Interviewer: A phenylalanine on a loop near the end of the chain marks this site, along with a neighbouring helical surface. The target is a NIPSNAP domain-containing protein from Pseudomonadota: MGVLLSANGLSNTRTAMIIEHRTYTLHPGKTQTYFSHYINEGLAIQLEYLPNPIGYYLTELGALNQIIHMWGYKSLDERAQRRARLKQDERWVGYVTKILPLIQHQESKILLPAAFHTPVVAQYKFSCG

The starting design is a 69-residue minibinder: SDEENQKKIKYYIKEAQKALKKFKKTRDPKYLQKVFVYHVGLVVLKDKVTPEQKKQVDEIADAILGGMV

Predicted structure:
């Protein structure tokens, strides 16, 4: 029982998080082009709408040319709302037009963290100081 | 204000370049992560950069991409 260590360290909001696990299979040779668009355009827009990036990975072995990225939400309703707002942003629509031709296939799964694991939100931008 | 944005842009470029030098010397991934965070800040301000600053931002982006494996 870690509850007695700190109320802040065991926040119930963290244990309610669901994780969307997305996989993009890119056409061979397109990984660098994808990330160029992502780091120069897509991520900054995405972070205005999706506040909980969990992780971002490339496959090393197994299915080649894949990227895997994960995002946290409180619920499927929140995910639907946030993604709908993102899809309406004309900057995002423009970005998606650039990356869709790079993507051969995409998958999405909704995951629940195991009871012993608390997901950690990645820090991709500065806190105001 | 445009003056505050320029201060942020100059600072982010300077710090990204400094972190990149440390990454090249040490190969410690934490310095490339620093470069990336400053780069995200520059992307947020992309409409406020001068043409010379844009060249520097592009060079920083290229360095991030070259550091990925």
């Amino acid at each position: 029982m870690g509850v007695l260590l700190s109320a802040n360290g065991l926040s119930n909001t963290r244990t309610a998080m669901i994780i969307e696990h997305r996989t993009y299979t890119l056409h061979p040779g397109k990984t660098q082009t994808y990330f160029s668009h992502y780091i120069n355009e897509g991520l900054a827009i995405q972070l205005e709408y999706l506040p909980n990036p969990i992780g971002y990975y490339l496959t090393e072995l197994g299915a080649l040319n894949q990227i895997i990225h994960m995002w946290g939400y409180k619920s499927l309703d929140e995910r639907a709302q946030r993604r709908a707002r993102l899809k309406q942003d004309e900057r995002w629509v423009g970005y998606v037009t650039k990356i869709l031709p790079l993507i051969q296939h995409q998958e999405s799964k909704i995951l629940l963290p195991a009871a012993f694991h608390t997901p950690v939100v990645a820090q991709y931008k500065f806190s105001c100081g | 204000s445009d003056e505050e944005n320029q201060k942020k842009i100059k600072y982010y470029i300077k710090e990204a370049q400094k972190a990149l030098k440390k990454f090249k010397k040490t190969r410690d991934p934490k310095y490339l992560q620093k470069v990336f965070v400053y780069h995200v800040g520059l992307v947020v301000l992309k409409d406020k950069v001068t043409p010379e600053q844009k060249k520097q931002v592009d060079e920083i982006a290229d360095a991030i991409l070259g550091g990925m494996v």

How do they meet?

Designer: Every structure and outcome here is computed, with no experiment behind it. The binder's second helix spans the site, touching target residues I39, N40, L43 and A44 on the helical surface and Y124, K125 and F126 on the loop. Its third helix lies against target F35, S36 and I39, while its first reaches F126. This design is the current lead until a mutant beats it.

Interviewer: Does V37I with H39N damage predicted binding?

Designer: It does, severely. In the current lead's second helix, V37 rests against target Y124, K125 and F126, while H39 lies on target I39 and hydrogen-bonds to its backbone and to N40. The mutant has no reliable pose, and the blame can't be divided between the changes.

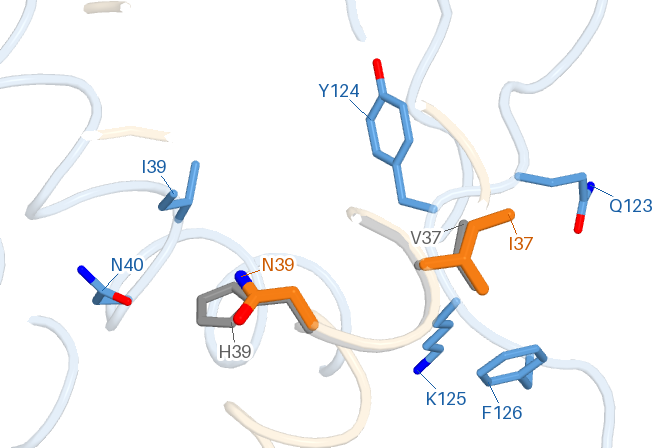
V37I and H39N laid onto the earlier pose near target I39, N40 and Q123 to F126, with old side chains gray, new ones orange and target residues blue. Each close-up shows one of several predicted models, with close polar atoms joined by dashes; only those that persist from model to model count as bonds in the text.

Interviewer: Consider V40Y. Does it raise, lower or preserve predicted binding?

Designer: It lowers it sharply. Binder V40, in the second helix, only grazes target L43, Y124 and K125. A tyrosine ring may be too large for that space, though the mutant's placement is too uncertain to tell.

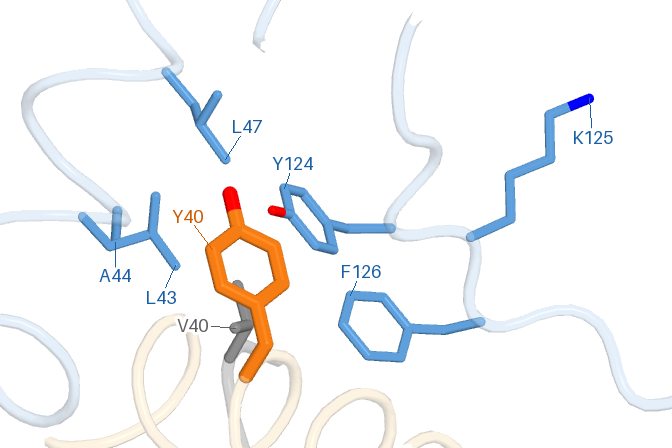
V40Y with target L43, A44, L47 and Y124 to F126.

Interviewer: Is the mutant with V37W and M68I a stronger binder?

Designer: No, it's predicted to be weaker. It alters both the valine against the target's loop and the third-helix methionine against target F35. No dependable pose emerges, and either change could be responsible.

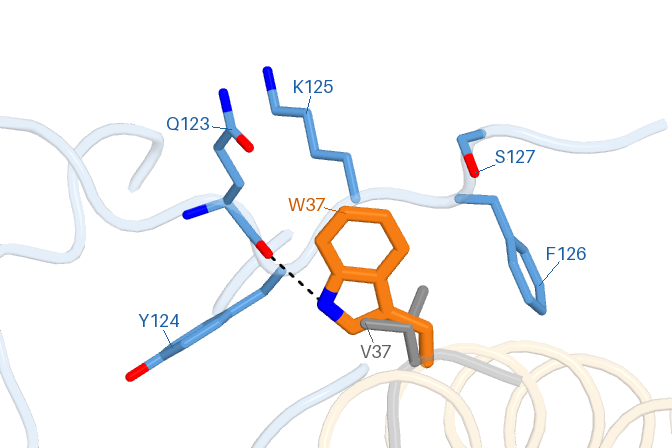
V37W with target residues Q123 to S127.

Interviewer: Would H39Q bind any differently from the current lead?

Designer: Yes, far more weakly in the prediction, with no clear placement on the target. Glutamine can form hydrogen bonds too, but histidine's rigid ring probably holds its nitrogens where they reach both the target's I39 backbone and N40.

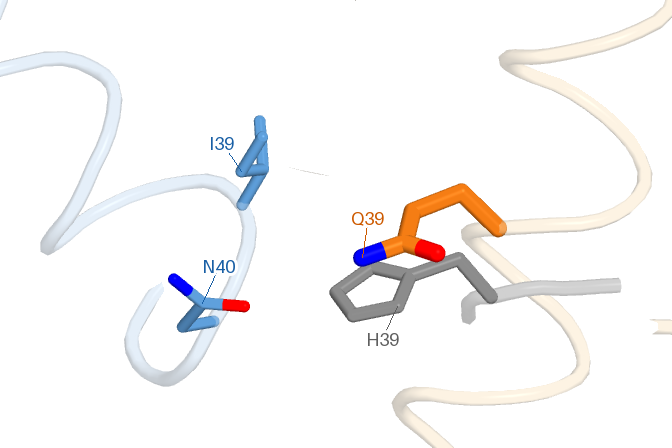
H39Q with target I39 and N40.

Interviewer: Assess whether V40I damages binding.

Designer: It does; predicted binding suffers. Isoleucine adds just one carbon beside target L43 and the loop, yet the pose becomes uncertain. With tyrosine also losing, I infer there is little spare room here.

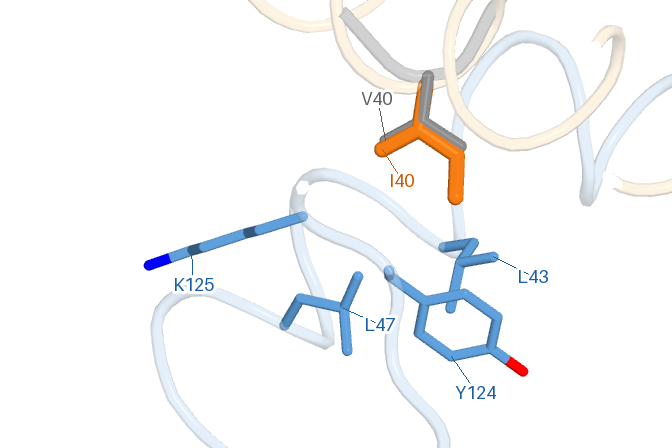
V40I with target L43, L47, Y124 and K125.

Interviewer: Does V69Q raise, lower or preserve predicted binding?

Designer: It raises it, and this mutant becomes the current lead. The binder's last residue, just beyond the third helix, brushes target L58 as valine and has no steady partner as glutamine. A polar side chain may suit a chain end better, but these contacts don't explain the gain.

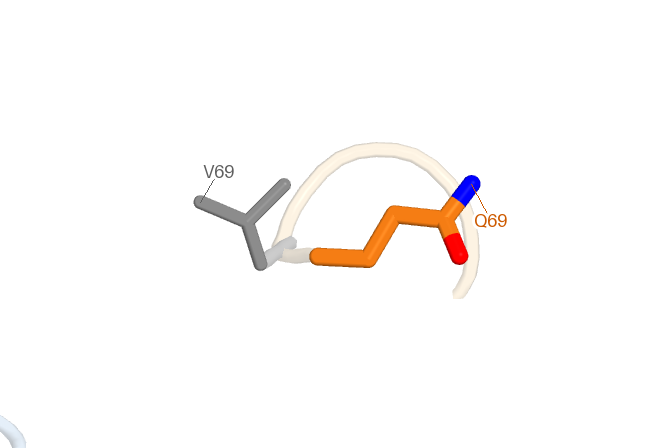
V69Q, with no target residue close enough to draw.

Interviewer: Is the N5D mutant a stronger binder?

Designer: No, it's predicted to bind about as well, so N5 stays. This first-helix position makes no lasting target contact either way, which may be why the added negative charge matters little.

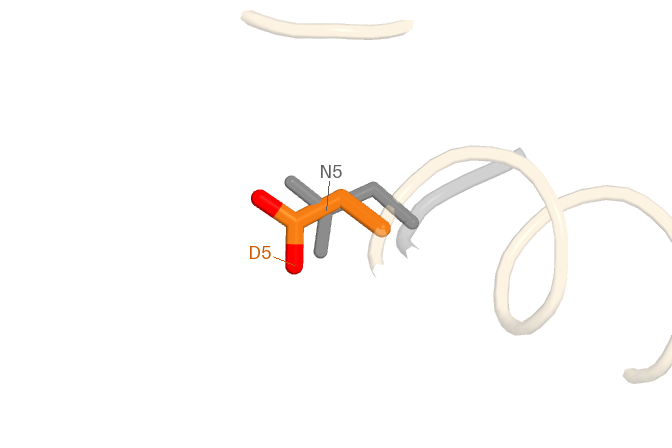
N5D, with no target residue within drawing range.

Interviewer: Would V37W on its own make a difference?

Designer: Yes, modelled binding is far weaker. Tryptophan still touches target Y124 and F126 but loses K125. Binder F36 also parts from Y124, and binder Y12 from F126. The large ring seems to disturb how the whole loop sits against the binder.

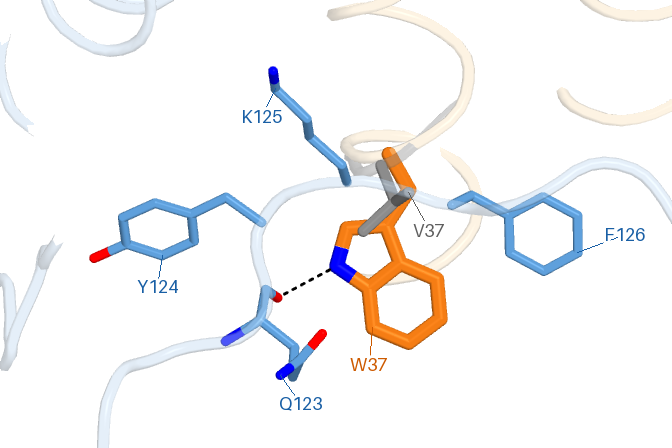
V37W with target Q123, Y124, K125 and F126.

Interviewer: Assess whether Y38R with H39Q damages binding.

Designer: It does; predicted binding suffers badly, and no trustworthy pose remains. The binder gives up a second-helix aromatic ring against target F126, along with its hydrogen-bonding histidine. H39Q is already very costly alone, so this says little about the arginine.

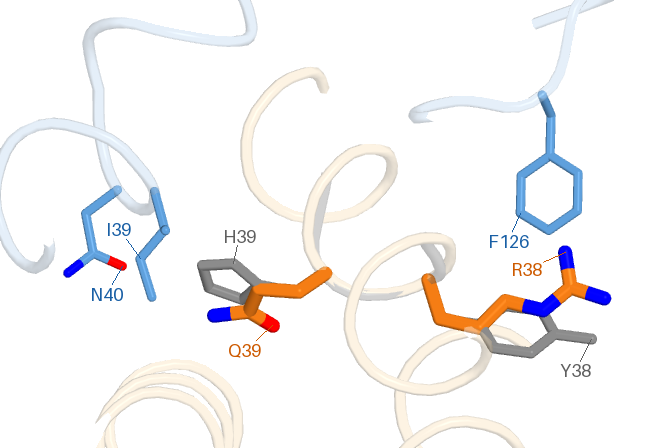
Y38R and H39Q laid onto the earlier pose, with target I39, N40 and F126.

Interviewer: Consider V35A with G66K. Which way does predicted binding move?

Designer: Up, and both changes join V69Q in the current lead. Neither binder position 35, in the second helix, nor 66, in the third, holds a target contact before or after. Alanine and lysine favor helices more than valine and glycine do, so the fold may be steadier, but neither change can be credited alone.

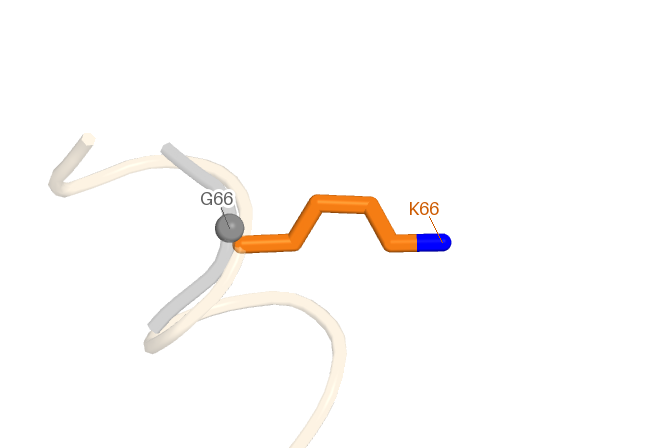
G66K, with no target residue near enough to show.

Interviewer: Is the A61L mutant stronger?

Designer: No, it's predicted to be much weaker. In the third helix, alanine skims target I39 and N40, whereas leucine presses on both. Binder H39 loses both hydrogen bonds and binder I64 loses target I39, although binder Q69 gains a hydrogen bond to target Q32. Leucine apparently crowds out more valuable interactions than it adds.

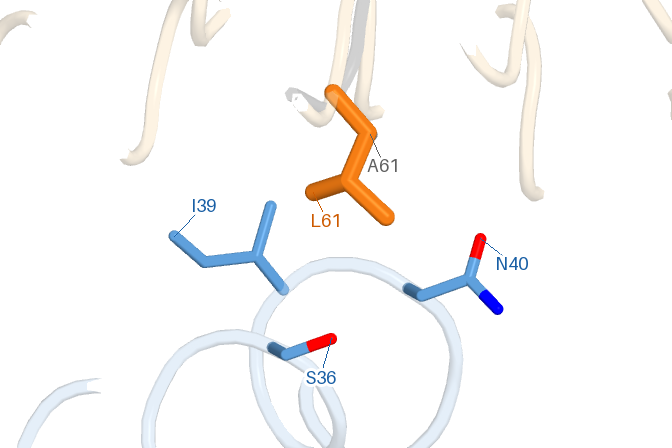
A61L with target S36, I39 and N40.

Interviewer: Would Y12F bind any differently from the current lead?

Designer: Essentially no differently, by the prediction, and Y12 stays. Without its hydroxyl, this first-helix ring no longer keeps steady contact with target F126, which suggests that particular contact contributes little.

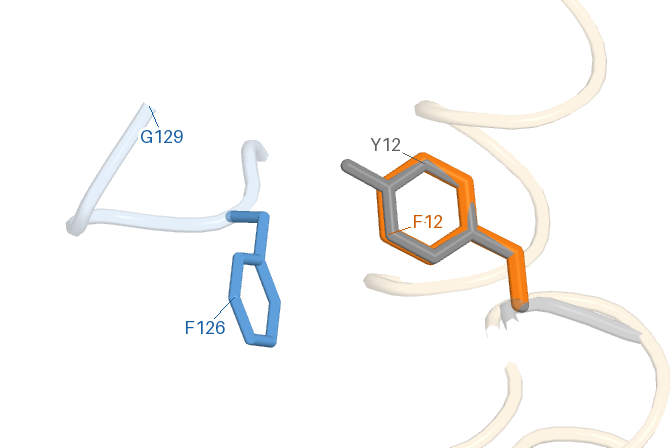
Y12F with target F126 and G129.

Interviewer: Does I64M damage binding?

Designer: It does; computed binding falls steeply. The third-helix isoleucine sits firmly against target I39, which methionine hardly touches. A branched, less flexible side chain probably fits that surface better.

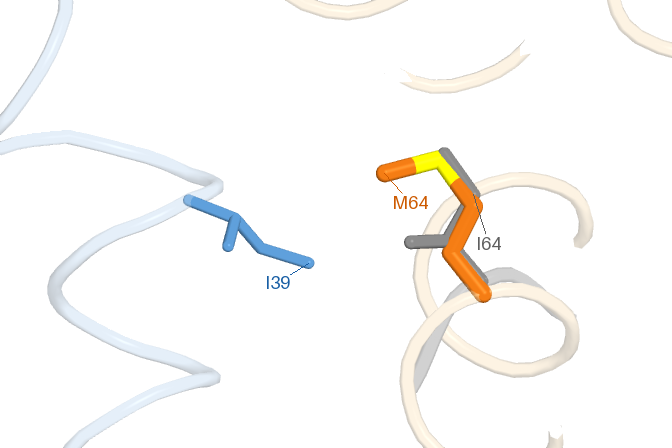
I64M with target I39.

Interviewer: Take V43E with M68N. Do they raise, lower or preserve predicted binding?

Designer: They lower it greatly, leaving the pose unresolved. In the current lead, V43 in the second helix meets target N40 and A44, and M68 meets target F35. Putting charged or polar groups on these largely nonpolar contacts is plausibly costly, though the two effects can't be separated.

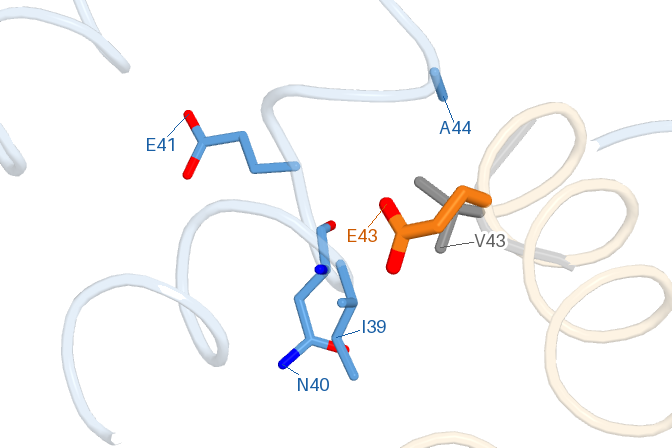
V43E laid onto the earlier pose, with target I39, N40, E41 and A44.

Interviewer: Is N5D stronger now that the current lead includes V35A and G66K?

Designer: No, predicted binding is again about the same, and the change isn't kept. Neither side chain engages the target in this background either.

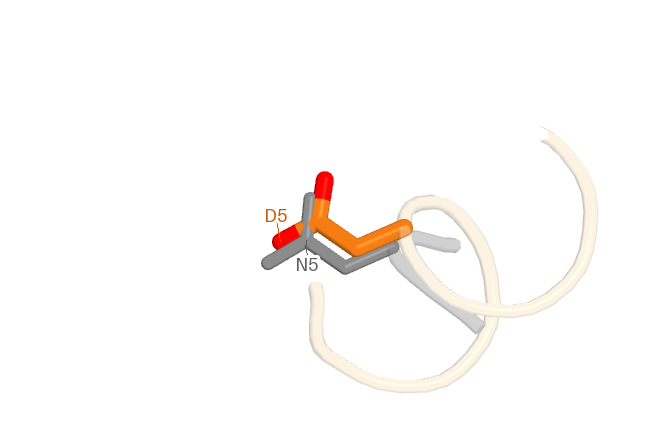
N5D, with no target residue close enough to appear.

Interviewer: Would K46H alter binding?

Designer: Yes, it's expected to be far weaker. This second-helix lysine lightly touches target E41, while histidine has no steady contact. Histidine is shorter and mostly neutral, so a charge attraction may be lost, though so faint a contact doesn't fully explain the drop.

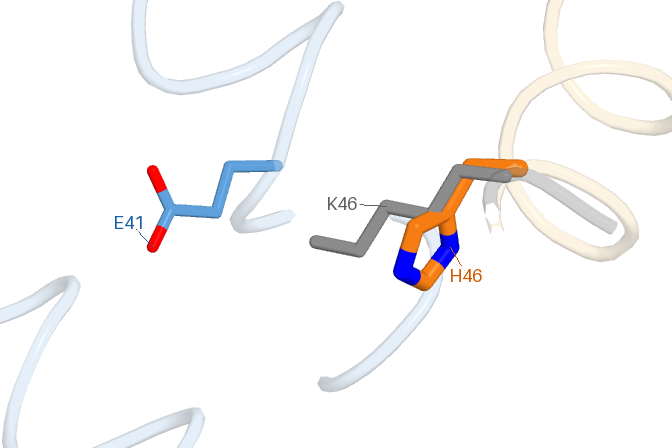
K46H with target E41.

Interviewer: Assess whether F36L damages binding.

Designer: It doesn't; predicted binding improves, and the change is kept. Leucine, in the second helix, retains target I39 and L43 but gives up Y124. Binder Q33 gains a hydrogen bond to the target's Q123 backbone, and binder V40 now rests against target L43 and A44. The smaller side chain may let the helix settle closer.

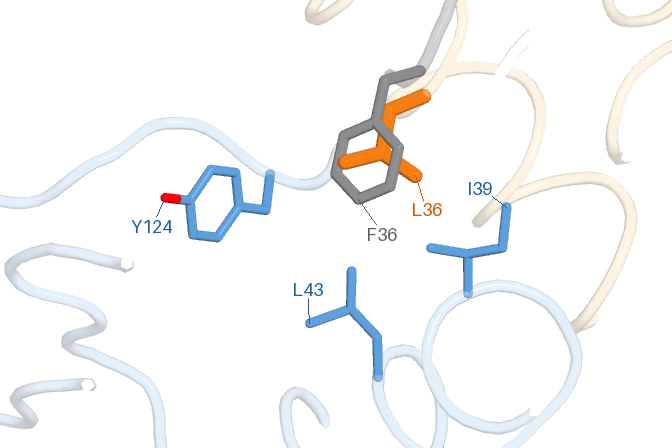
F36L with target I39, L43 and Y124.

Interviewer: Which design ranks best overall?

Designer: The one carrying V35A, F36L, G66K and V69Q, which is predicted to bind far better than the start, with a confidently modelled interface: SDEENQKKIKYYIKEAQKALKKFKKTRDPKYLQKALVYHVGLVVLKDKVTPEQKKQVDEIADAILKGMQ

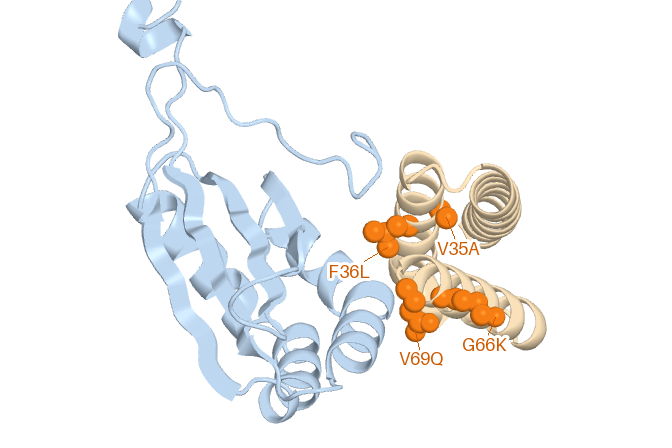
The final complex, with the target pale blue, the binder pale orange and side chains that differ from the start as orange spheres.

Interviewer: What does this target want from a binder?

Designer: The predictions favor compact nonpolar side chains around one well-placed histidine. That is binder H39, hydrogen-bonded to the target's I39 backbone and N40. Along the same helix they favor leucine at 36 against target I39 and L43, valine at 37 against the target's loop, and valine at 40 against target L43 and A44. Lysine is preferred to histidine at 46, near target E41. In the third helix, they favor a small residue at 61 and isoleucine at 64, against target I39.

Binder Y38, V43, L65 and M68 supply further packing, though no mutant isolates their worth. In the final model, binder Q33 and Q69 add hydrogen bonds to target Q123 and Q32 respectively. Away from the interface, helix-friendly residues may help.

The predictions argue against replacing the histidine, adding bulk at binder positions 37, 40 or 61, and making 43 and 68 polar together. At this site they favor a close fit over a larger side chain.